# Fitting an antibody Fv to a helical face of a Fusobacterium GIY-YIG protein

The chemical problem at this site was to cover a cluster of aromatic side chains while accommodating the glutamates and lysines around it. The target was a GIY-YIG domain-containing protein from Fusobacterium, and the binder was an antibody Fv. Every structure and binding outcome here was computed, and none was measured.

Target sequence: MKYYVYFLRCEDDSIYIGISRNVEKRFQEHLEKKGAKYTKSHPVTKILFSMACESKSEALKLEYFFKSWTKKQKEKFLQKASEEWGRSLYQRKKWEAKEERKKYKKRIDRFSIL

Starting Fv: VH: QVQLVQSGAEVKKPGSSVKVSCKASGGSIRKFGFSWVRQAPGQGLEWMGWISPRFWADNYAQKFQGRVIITADESSNTAYMELNSLKSEDTAVYYCAKDLDDDPSSLASGVEGIMGIWGQGTMVTVSS VL: DIVLTQTPLSLPVSLGDQASISCRSSQSLLRRDGDTYLHWYLQKPGQSPKLLIYKVSNRYSGVPDRFSGSGSGTDFTLKISRVEAEDLGVYFCSQSFNVRPPTFGAGTKLELK

This is the structural model for those sequences.
Amino acid sequence: MKYYVYFLRCEDDSIYIGISRNVEKRFQEHLEKKGAKYTKSHPVTKILFSMACESKSEALKLEYFFKSWTKKQKEKFLQKASEEWGRSLYQRKKWEAKEERKKYKKRIDRFSIL
Amino acid sequence: QVQLVQSGAEVKKPGSSVKVSCKASGGSIRKFGFSWVRQAPGQGLEWMGWISPRFWADNYAQKFQGRVIITADESSNTAYMELNSLKSEDTAVYYCAKDLDDDPSSLASGVEGIMGIWGQGTMVTVSS
Amino acid sequence: DIVLTQTPLSLPVSLGDQASISCRSSQSLLRRDGDTYLHWYLQKPGQSPKLLIYKVSNRYSGVPDRFSGSGSGTDFTLKISRVEAEDLGVYFCSQSFNVRPPTFGAGTKLELK
Repeated sequence: MKYYVYFLRCEDDSIYIGISRNVEKRFQEHLEKKGAKYTKSHPVTKILFSMACESKSEALKLEYFFKSWTKKQKEKFLQKASEEWGRSLYQRKKWEAKEERKKYKKRIDRFSIL
Repeated sequence: QVQLVQSGAEVKKPGSSVKVSCKASGGSIRKFGFSWVRQAPGQGLEWMGWISPRFWADNYAQKFQGRVIITADESSNTAYMELNSLKSEDTAVYYCAKDLDDDPSSLASGVEGIMGIWGQGTMVTVSS
Repeated sequence: DIVLTQTPLSLPVSLGDQASISCRSSQSLLRRDGDTYLHWYLQKPGQSPKLLIYKVSNRYSGVPDRFSGSGSGTDFTLKISRVEAEDLGVYFCSQSFNVRPPTFGAGTKLELK
């Protein structure tokens, strides 16, 4: 079973980082103020980023790594990841539309930007 | 296997700057983190800062804040460390080092700051 | 900053001796991921440091099995079962528990009597 590291936007513009086996379910728990102590006093608004991990240990290491960043560094990462990884996904979708006459499988990166 | 080859020794005057290069071979610098560590003559090791091109991230030791700039150039597969406003206390051997990579299938294995491969070192002498 | 205190600072030996070097951390180096972030390096005269042991007890590639690491929490030990001439130099412990910054011990010089 895969674990995910994820970033949430809060109403005060802060960023919360956590891990979960099911990000959508965990996000719903945060919305209902049943998640973490921080998000009970800092209501969440949306999922900014998630990344699939091969193990809980990997997810914890990524969580620690990302939590060590300042807010400015987290925002830079989100912007850069959106630009580079989102552009890659956009070009694949554009290419797939052109290739509608044959089925095509591309290796999907282990991350998603929402 | 990754190898790191650093630029040659330099003699500098106080108040000037130095930029040390660290060229990687056998792997792309995009895929791993680099540390810069220095050692004054007869002294211990001092971590200066770190860069991870994959995550667009860097960190600097507070002691070097405002004086050190660490960069990576993917096209030349080379990392750089620039130290400004040099003082005689900056006389040292400067090392670049690649983070350990203990699982090639992992995005992060907790290896930040575990320096597995070291460059040969660059002597920087600051004298008036 | 996390302070690492090495003892002894100088360790005179004869070839073939067993050697033991201690490193004490000002705080626990165990993370929630289950790993302990204490490492050992050897710097031979005139050379770059080289990684010996990472995360307490894992020997890096090419490191002879006469080197072993142990410990937990704040107290760690590097042992050399039979010292050889190529083992002489300065041994540093290092921590990467706190990436701002990683720190080193002051070093232990392993030298011939």

Numbering runs sequentially along each chain, without an antibody numbering scheme. Each variant was built on and compared with the reference, meaning the best design up to that point.

## VH Phe55→Asp

Replacing VH Phe55 in CDR-H2 with aspartate gave a far poorer predicted binder than the starting Fv. The phenyl ring had nestled against target Phe65, Phe66, Trp69 and Phe77, whereas the variant could not be placed reliably on the target. A small carboxylate probably left this aromatic patch unfilled and was costly to remove from water.

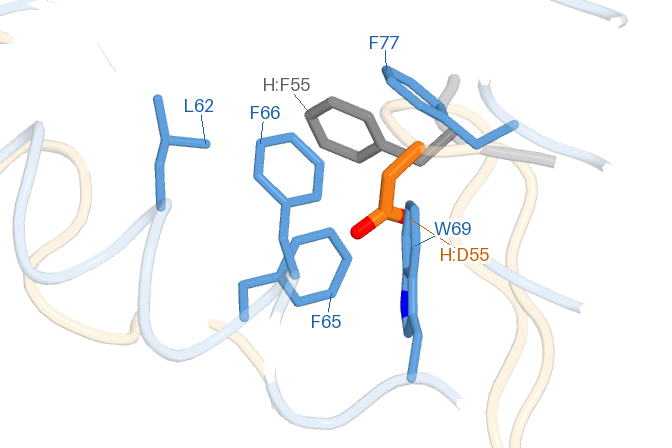
VH Phe55→Asp is overlaid on the reference pose, with the old side chain gray, the new one orange, and target Leu62, Phe65, Phe66, Trp69 and Phe77 blue. Throughout, dashed lines are the polar contacts of just the one model drawn; the discussion ignores those that don't recur across predictions.

## VL Val99→Leu

VL Val99→Leu in CDR-L3 was predicted to boost binding, and the variant became the reference. Valine had only grazed target Ser68, and leucine found no consistent partner. Elsewhere, VL Asn98 settled against target Tyr64 and VH Phe55 lost contact with target Phe77. The longer side chain may have adjusted the loop, but its own contacts did not explain the gain.

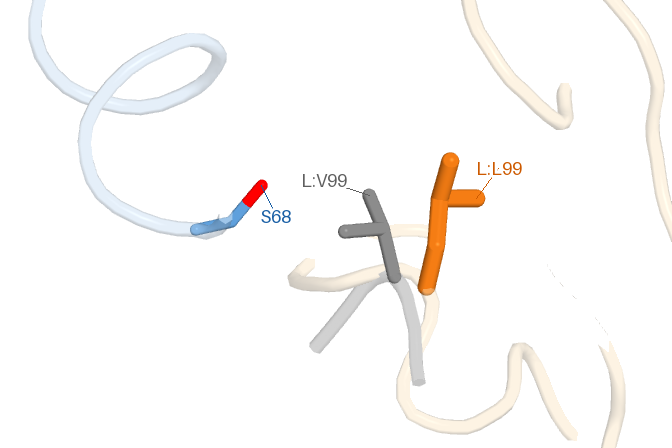
VL Val99→Leu is shown with target Ser68.

## VL Phe97→Ile

The VL Phe97→Ile variant, also in CDR-L3, was inferior by the score. Phenylalanine had made a backbone hydrogen bond to target Tyr64, which isoleucine merely brushed. VL Asn98 also came off that tyrosine, while VH Ser105 and Leu107 lost contacts with target Arg110 and Phe111, respectively. Isoleucine branches at its β-carbon, close to the backbone, which may have disturbed the loop.

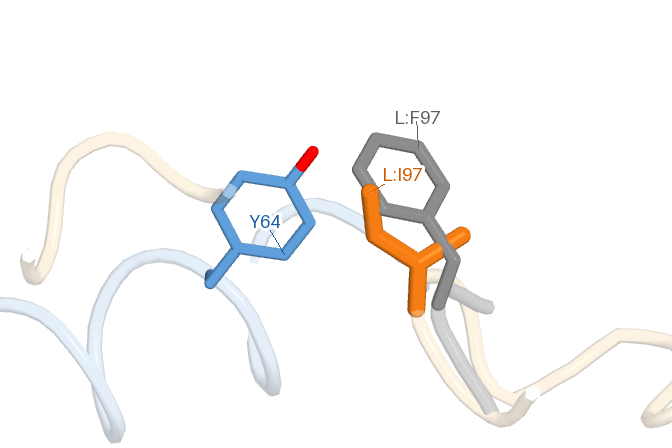
VL Phe97→Ile appears beside target Tyr64, with the reference overlaid on the variant's pose.

## VH Ser106→Tyr

VH Ser106→Tyr in CDR-H3 left predicted binding about the same and was not kept. Serine's hydrogen bond to target Glu58 gave way to glancing contacts with target Glu54, Glu58 and Arg110. Either that bond contributed little, or the larger side chain made up for it.

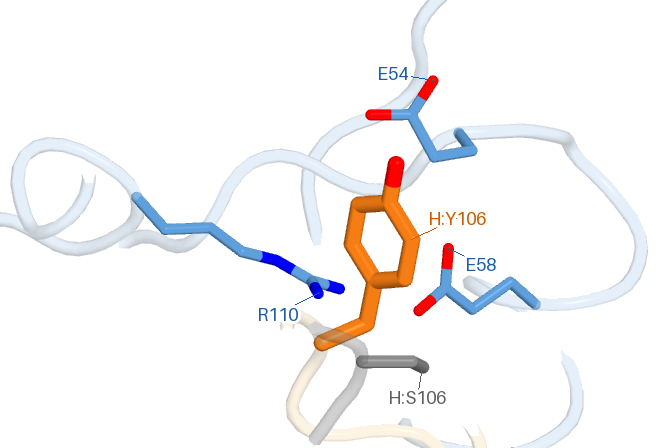
VH Ser106→Tyr is shown with target Glu54, Glu58 and Arg110.

## VH Arg30→Tyr

With VH Arg30→Tyr in CDR-H1, the Fv was expected to be a much weaker binder. Arginine had formed a salt bridge with target Glu84, while tyrosine made no lasting contact. The contact between VL Asn98 and target Tyr64 also disappeared. Losing a positive charge near an acidic residue was a plausible cause.

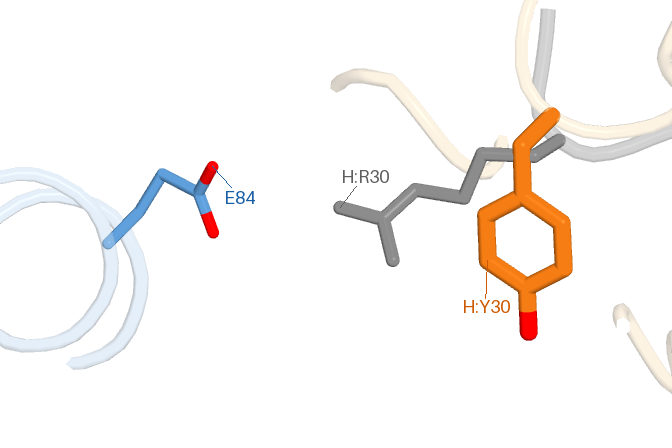
VH Arg30→Tyr is shown with target Glu84.

## VL Phe97→Val

Valine in place of VL Phe97 was predicted to diminish binding. This time the backbone hydrogen bond to target Tyr64 survived, so its loss could not explain both results at this position. Valine and isoleucine share β-branching, which suggested that this shape suited the loop poorly.

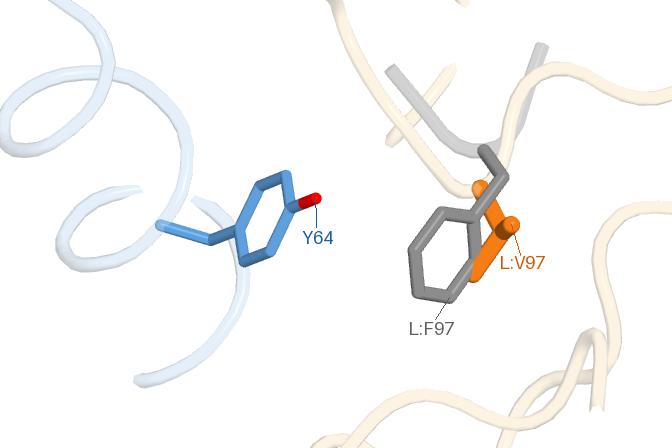
VL Phe97→Val appears beside target Tyr64.

## VH Asp58→Pro

VH Asp58→Pro in CDR-H2 was far inferior by the score. Aspartate had made a backbone hydrogen bond to target Gln73, and with proline no dependable binding arrangement emerged. Proline lacks an amide hydrogen and restricts backbone angles, so it may have distorted the segment carrying VH Phe55 and Trp56.

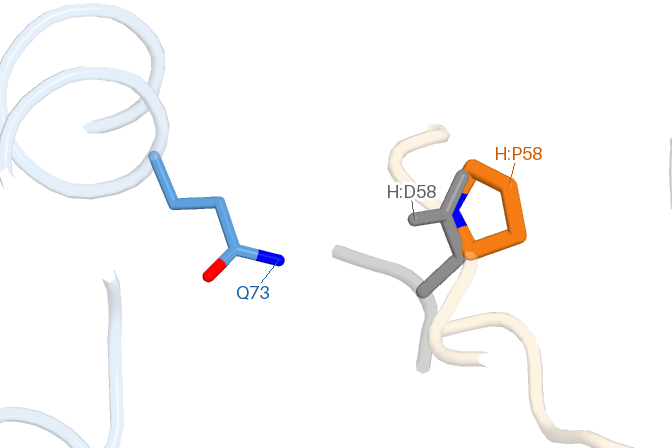
VH Asp58→Pro is overlaid on the reference pose beside target Gln73.

## VH Phe55→Arg

Substituting arginine for VH Phe55 produced a much poorer predicted binder. In the reference, the ring lay against target Leu62, Phe65, Phe66 and Trp69, but the variant's placement was uncertain. Both a short acid and a long base had now fared badly here, pointing to a need for nonpolar bulk.

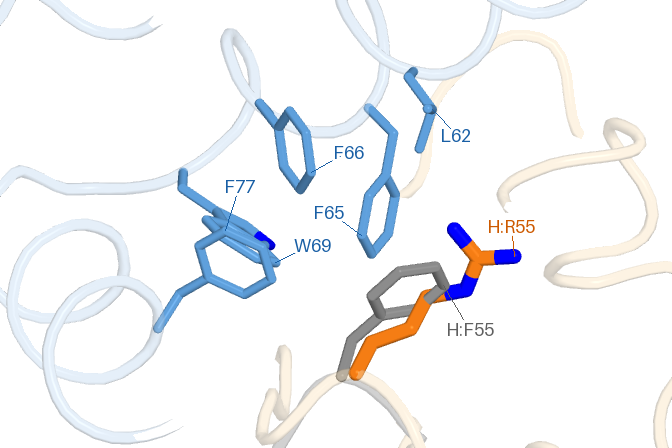
VH Phe55→Arg is shown with target Leu62, Phe65, Phe66, Trp69 and Phe77.

## VH Asp58→Pro and VH Gly110→Asp

Combining VH Asp58→Pro with VH Gly110→Asp in CDR-H3 was predicted to diminish binding sharply. The reference had the backbone bond from VH Asp58 to target Gln73 and a faint contact between VH Gly110 and target Lys61. The variant had no trustworthy pose. Because proline alone had already done similar damage, the new aspartate's effect could not be read.

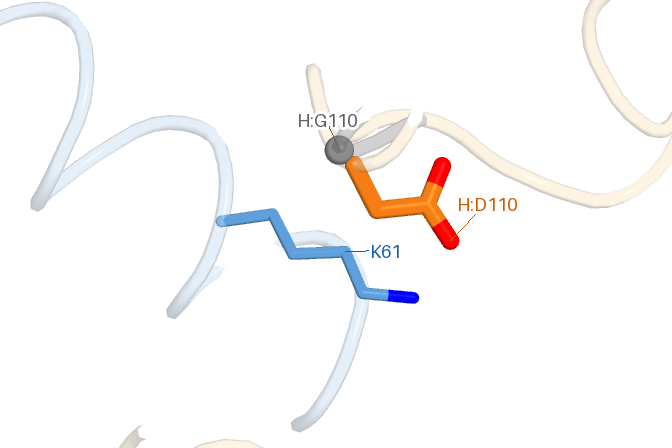
VH Gly110→Asp is overlaid on the reference pose near target Lys61.

## VL Arg32→Trp and VL Asn98→Val

The variant carrying VL Arg32→Trp in CDR-L1 and VL Asn98→Val in CDR-L3 was expected to be a far weaker binder. Arginine had paired with target Glu63 and asparagine had rested on target Tyr64, but the new complex could not be modelled with confidence. A bulky indole at a charged edge or β-branching in CDR-L3 could have been responsible, and the pair did not separate these possibilities.

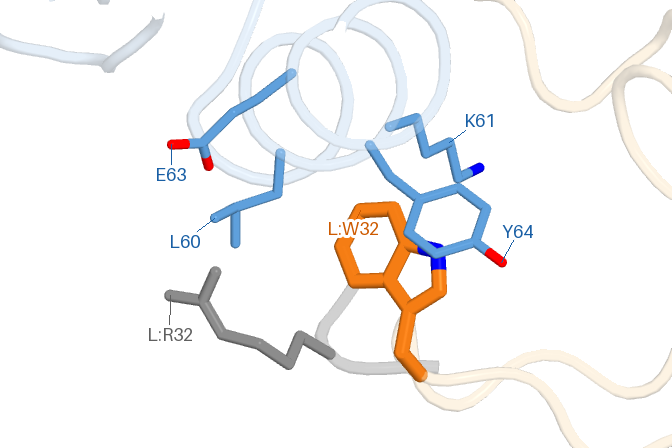
VL Arg32→Trp is shown with target Leu60, Lys61, Glu63 and Tyr64.

## VH Trp56→Asn

A far poorer predicted binder resulted from VH Trp56→Asn in CDR-H2. Tryptophan had spread across target Phe77, Lys80, Ala81 and Glu84. Asparagine instead met target Lys76, and the Fv shifted position. An indole can cover both nonpolar residues and the carbon stems of charged ones, and that broad coverage probably anchored the pose.

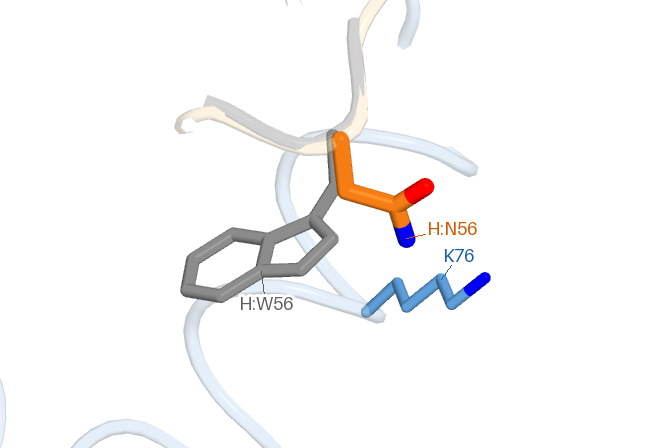
VH Trp56→Asn appears beside target Lys76, with the reference overlaid on the variant's pose.

## VH Glu112→Asp

VH Glu112→Asp in CDR-H3 was superior by the score and joined VL Leu99 in the reference. Glutamate had leaned on target Phe65, whereas aspartate only skimmed target Lys61. VH Val111 now covered target Phe65, VH Ala108 met target Glu58, and VH Phe55 regained target Phe77. In exchange, VH Ser105 lost its backbone bond to target Arg110, and VL Asn98 left target Tyr64. Shortening the acid may have helped by letting a nonpolar neighbour take its place on the aromatic ring.

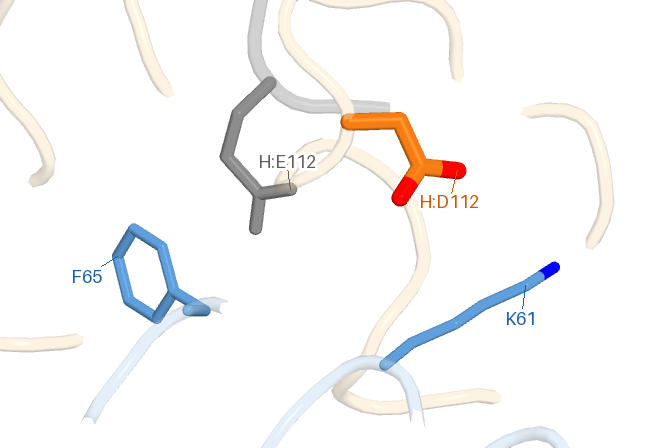
VH Glu112→Asp is shown with target Lys61 and Phe65.

## VH Gly113→Gln and VL Arg32→Ser

Together, VH Gly113→Gln in CDR-H3 and VL Arg32→Ser were about level with the reference by the score, and neither was kept. VH position 113 had no stable target partner before or after. Serine gave up the salt bridge to target Glu63 and lightly touched target Leu60, while VL Arg100 lost contact with target Ser68. A new salt bridge from VH Asp112 to target Lys61 may have compensated. In this combination, at least, VL Arg32 was dispensable.

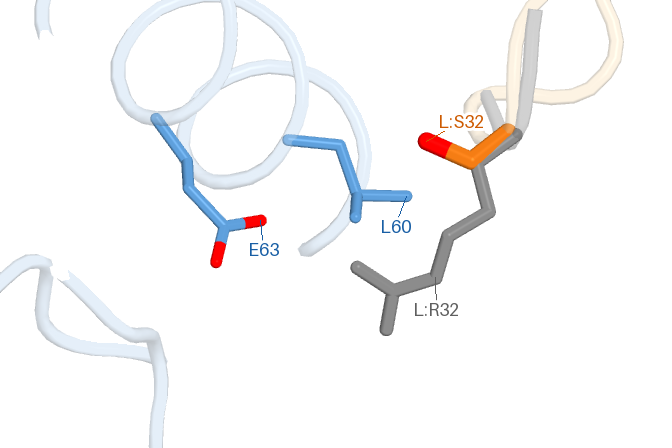
VL Arg32→Ser is shown with target Leu60 and Glu63.

## VH Arg30→Lys

Predicted binding was essentially unchanged by VH Arg30→Lys, so arginine stayed. In this reference it no longer held a steady contact with the target, and neither did lysine. Elsewhere, VH Phe55 reached target Trp85 and VL Arg32 reached target Leu60. The contrast with tyrosine suggested that positive charge helped even without a fixed salt bridge, although the two substitutions were made on different references.

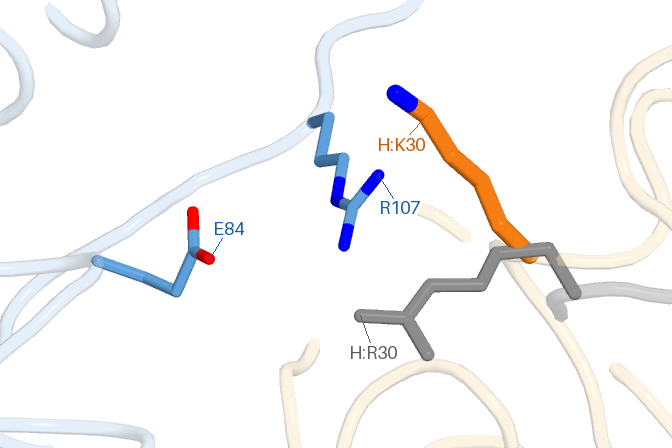
VH Arg30→Lys is shown with target Glu84 and Arg107.

## VH Phe32→Met and VH Ala57→Val

Pairing VH Phe32→Met in CDR-H1 with VH Ala57→Val in CDR-H2 gave a better predicted binder, and both were carried forward. Neither residue at VH position 32 engaged the target consistently. Valine kept alanine's contact with target Trp69 and extended to target Gln73. Fuller packing was a reasonable explanation, but methionine might have acted within the Fv, so neither substitution could take sole credit.

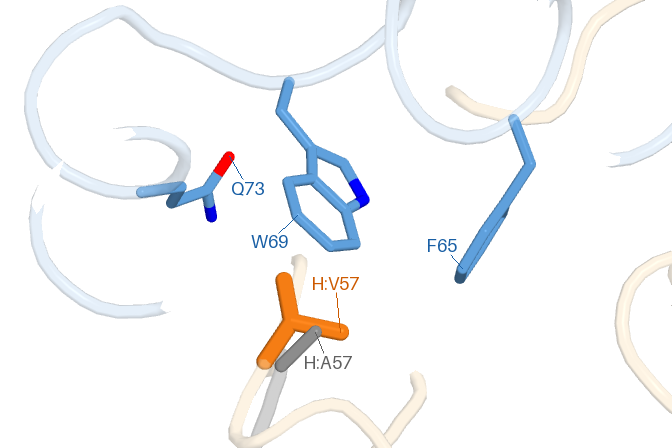
VH Ala57→Val is shown with target Phe65, Trp69 and Gln73.

## VH Leu107→Pro

The VH Leu107→Pro variant in CDR-H3 was expected to bind about as well as the reference and was set aside. Leucine had lain against target Met51 and Arg110, with a backbone hydrogen bond to target Glu58. Proline instead contacted target Cys53 and Leu62, and VH Asp103 came near the like-charged target Glu58. The loop apparently traded one nonpolar resting place for another at little net cost.

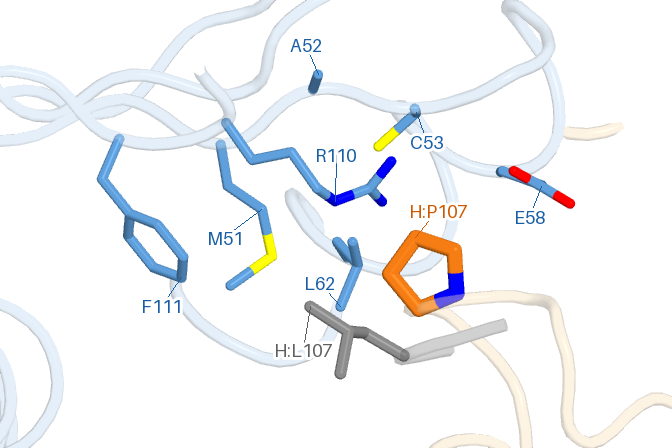
VH Leu107→Pro appears among target residues including Met51, Cys53, Glu58, Leu62 and Arg110.

## VL Phe97→Lys

VL Phe97→Lys made no appreciable difference to predicted binding and was not adopted. The backbone hydrogen bond to target Tyr64 persisted, although VL Asp33 and Asp35 lost their contacts with target Lys61, including a salt bridge, and VH Leu107 left target Arg110. Lysine, like phenylalanine, is unbranched at the β-carbon, supporting the inference that shape near the backbone mattered more here than aromaticity.

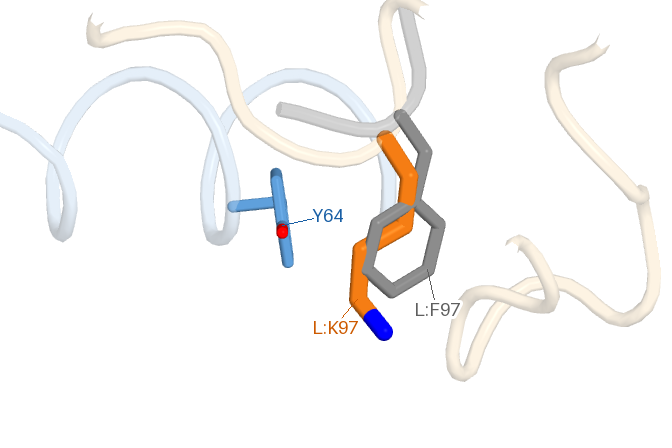
VL Phe97→Lys appears beside target Tyr64.

## The Fv with VH Phe32→Met, Ala57→Val and Glu112→Asp, and VL Val99→Leu

The best design overall carried these four substitutions and was expected to be a far stronger binder than the starting Fv. Its interface was modelled with confidence. VL Leu99 now rested against target Tyr64 and Phe65, and VL Arg100 hydrogen-bonded to the backbone of target Ser68.

Final Fv: VH: QVQLVQSGAEVKKPGSSVKVSCKASGGSIRKMGFSWVRQAPGQGLEWMGWISPRFWVDNYAQKFQGRVIITADESSNTAYMELNSLKSEDTAVYYCAKDLDDDPSSLASGVDGIMGIWGQGTMVTVSS VL: DIVLTQTPLSLPVSLGDQASISCRSSQSLLRRDGDTYLHWYLQKPGQSPKLLIYKVSNRYSGVPDRFSGSGSGTDFTLKISRVEAEDLGVYFCSQSFNLRPPTFGAGTKLELK

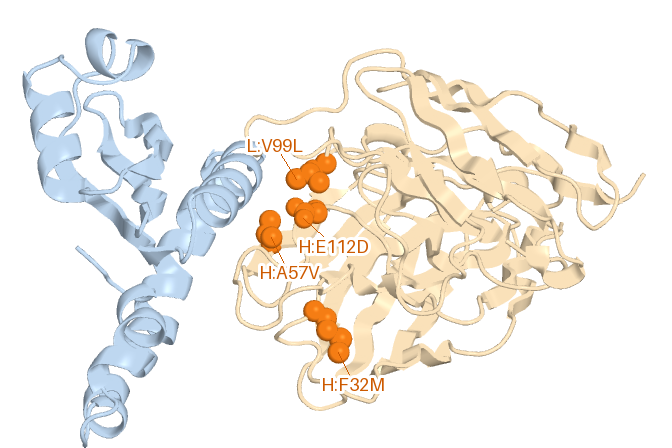
The whole final complex is shown with the target pale blue, the Fv pale orange and the substituted side chains as orange spheres.

## What this target wanted from a binder

The predictions favored large aromatics in CDR-H2, with VH Phe55 against target Phe65, Phe66, Trp69 and Phe77, and VH Trp56 along the helical surface from target Phe77 to Trp85. Around that core, the best design placed medium-sized nonpolar side chains at VH 57, VH 111 and VL 99, with a short acid at VH 112 and methionine at VH 32. A positive residue appeared preferable at VH 30, as did a backbone at VH 58 able to bond to target Gln73.

VH 106 and 107 tolerated the substitutions tried, and the VL salt bridges to target Lys61 and Glu63 could each be lost in a variant of comparable predicted binding. The predictions argued against charge at VH 55, a small polar residue at VH 56, proline at VH 58, tyrosine at VH 30, β-branching at VL 97, and the combination of VL Trp32 with VL Val98.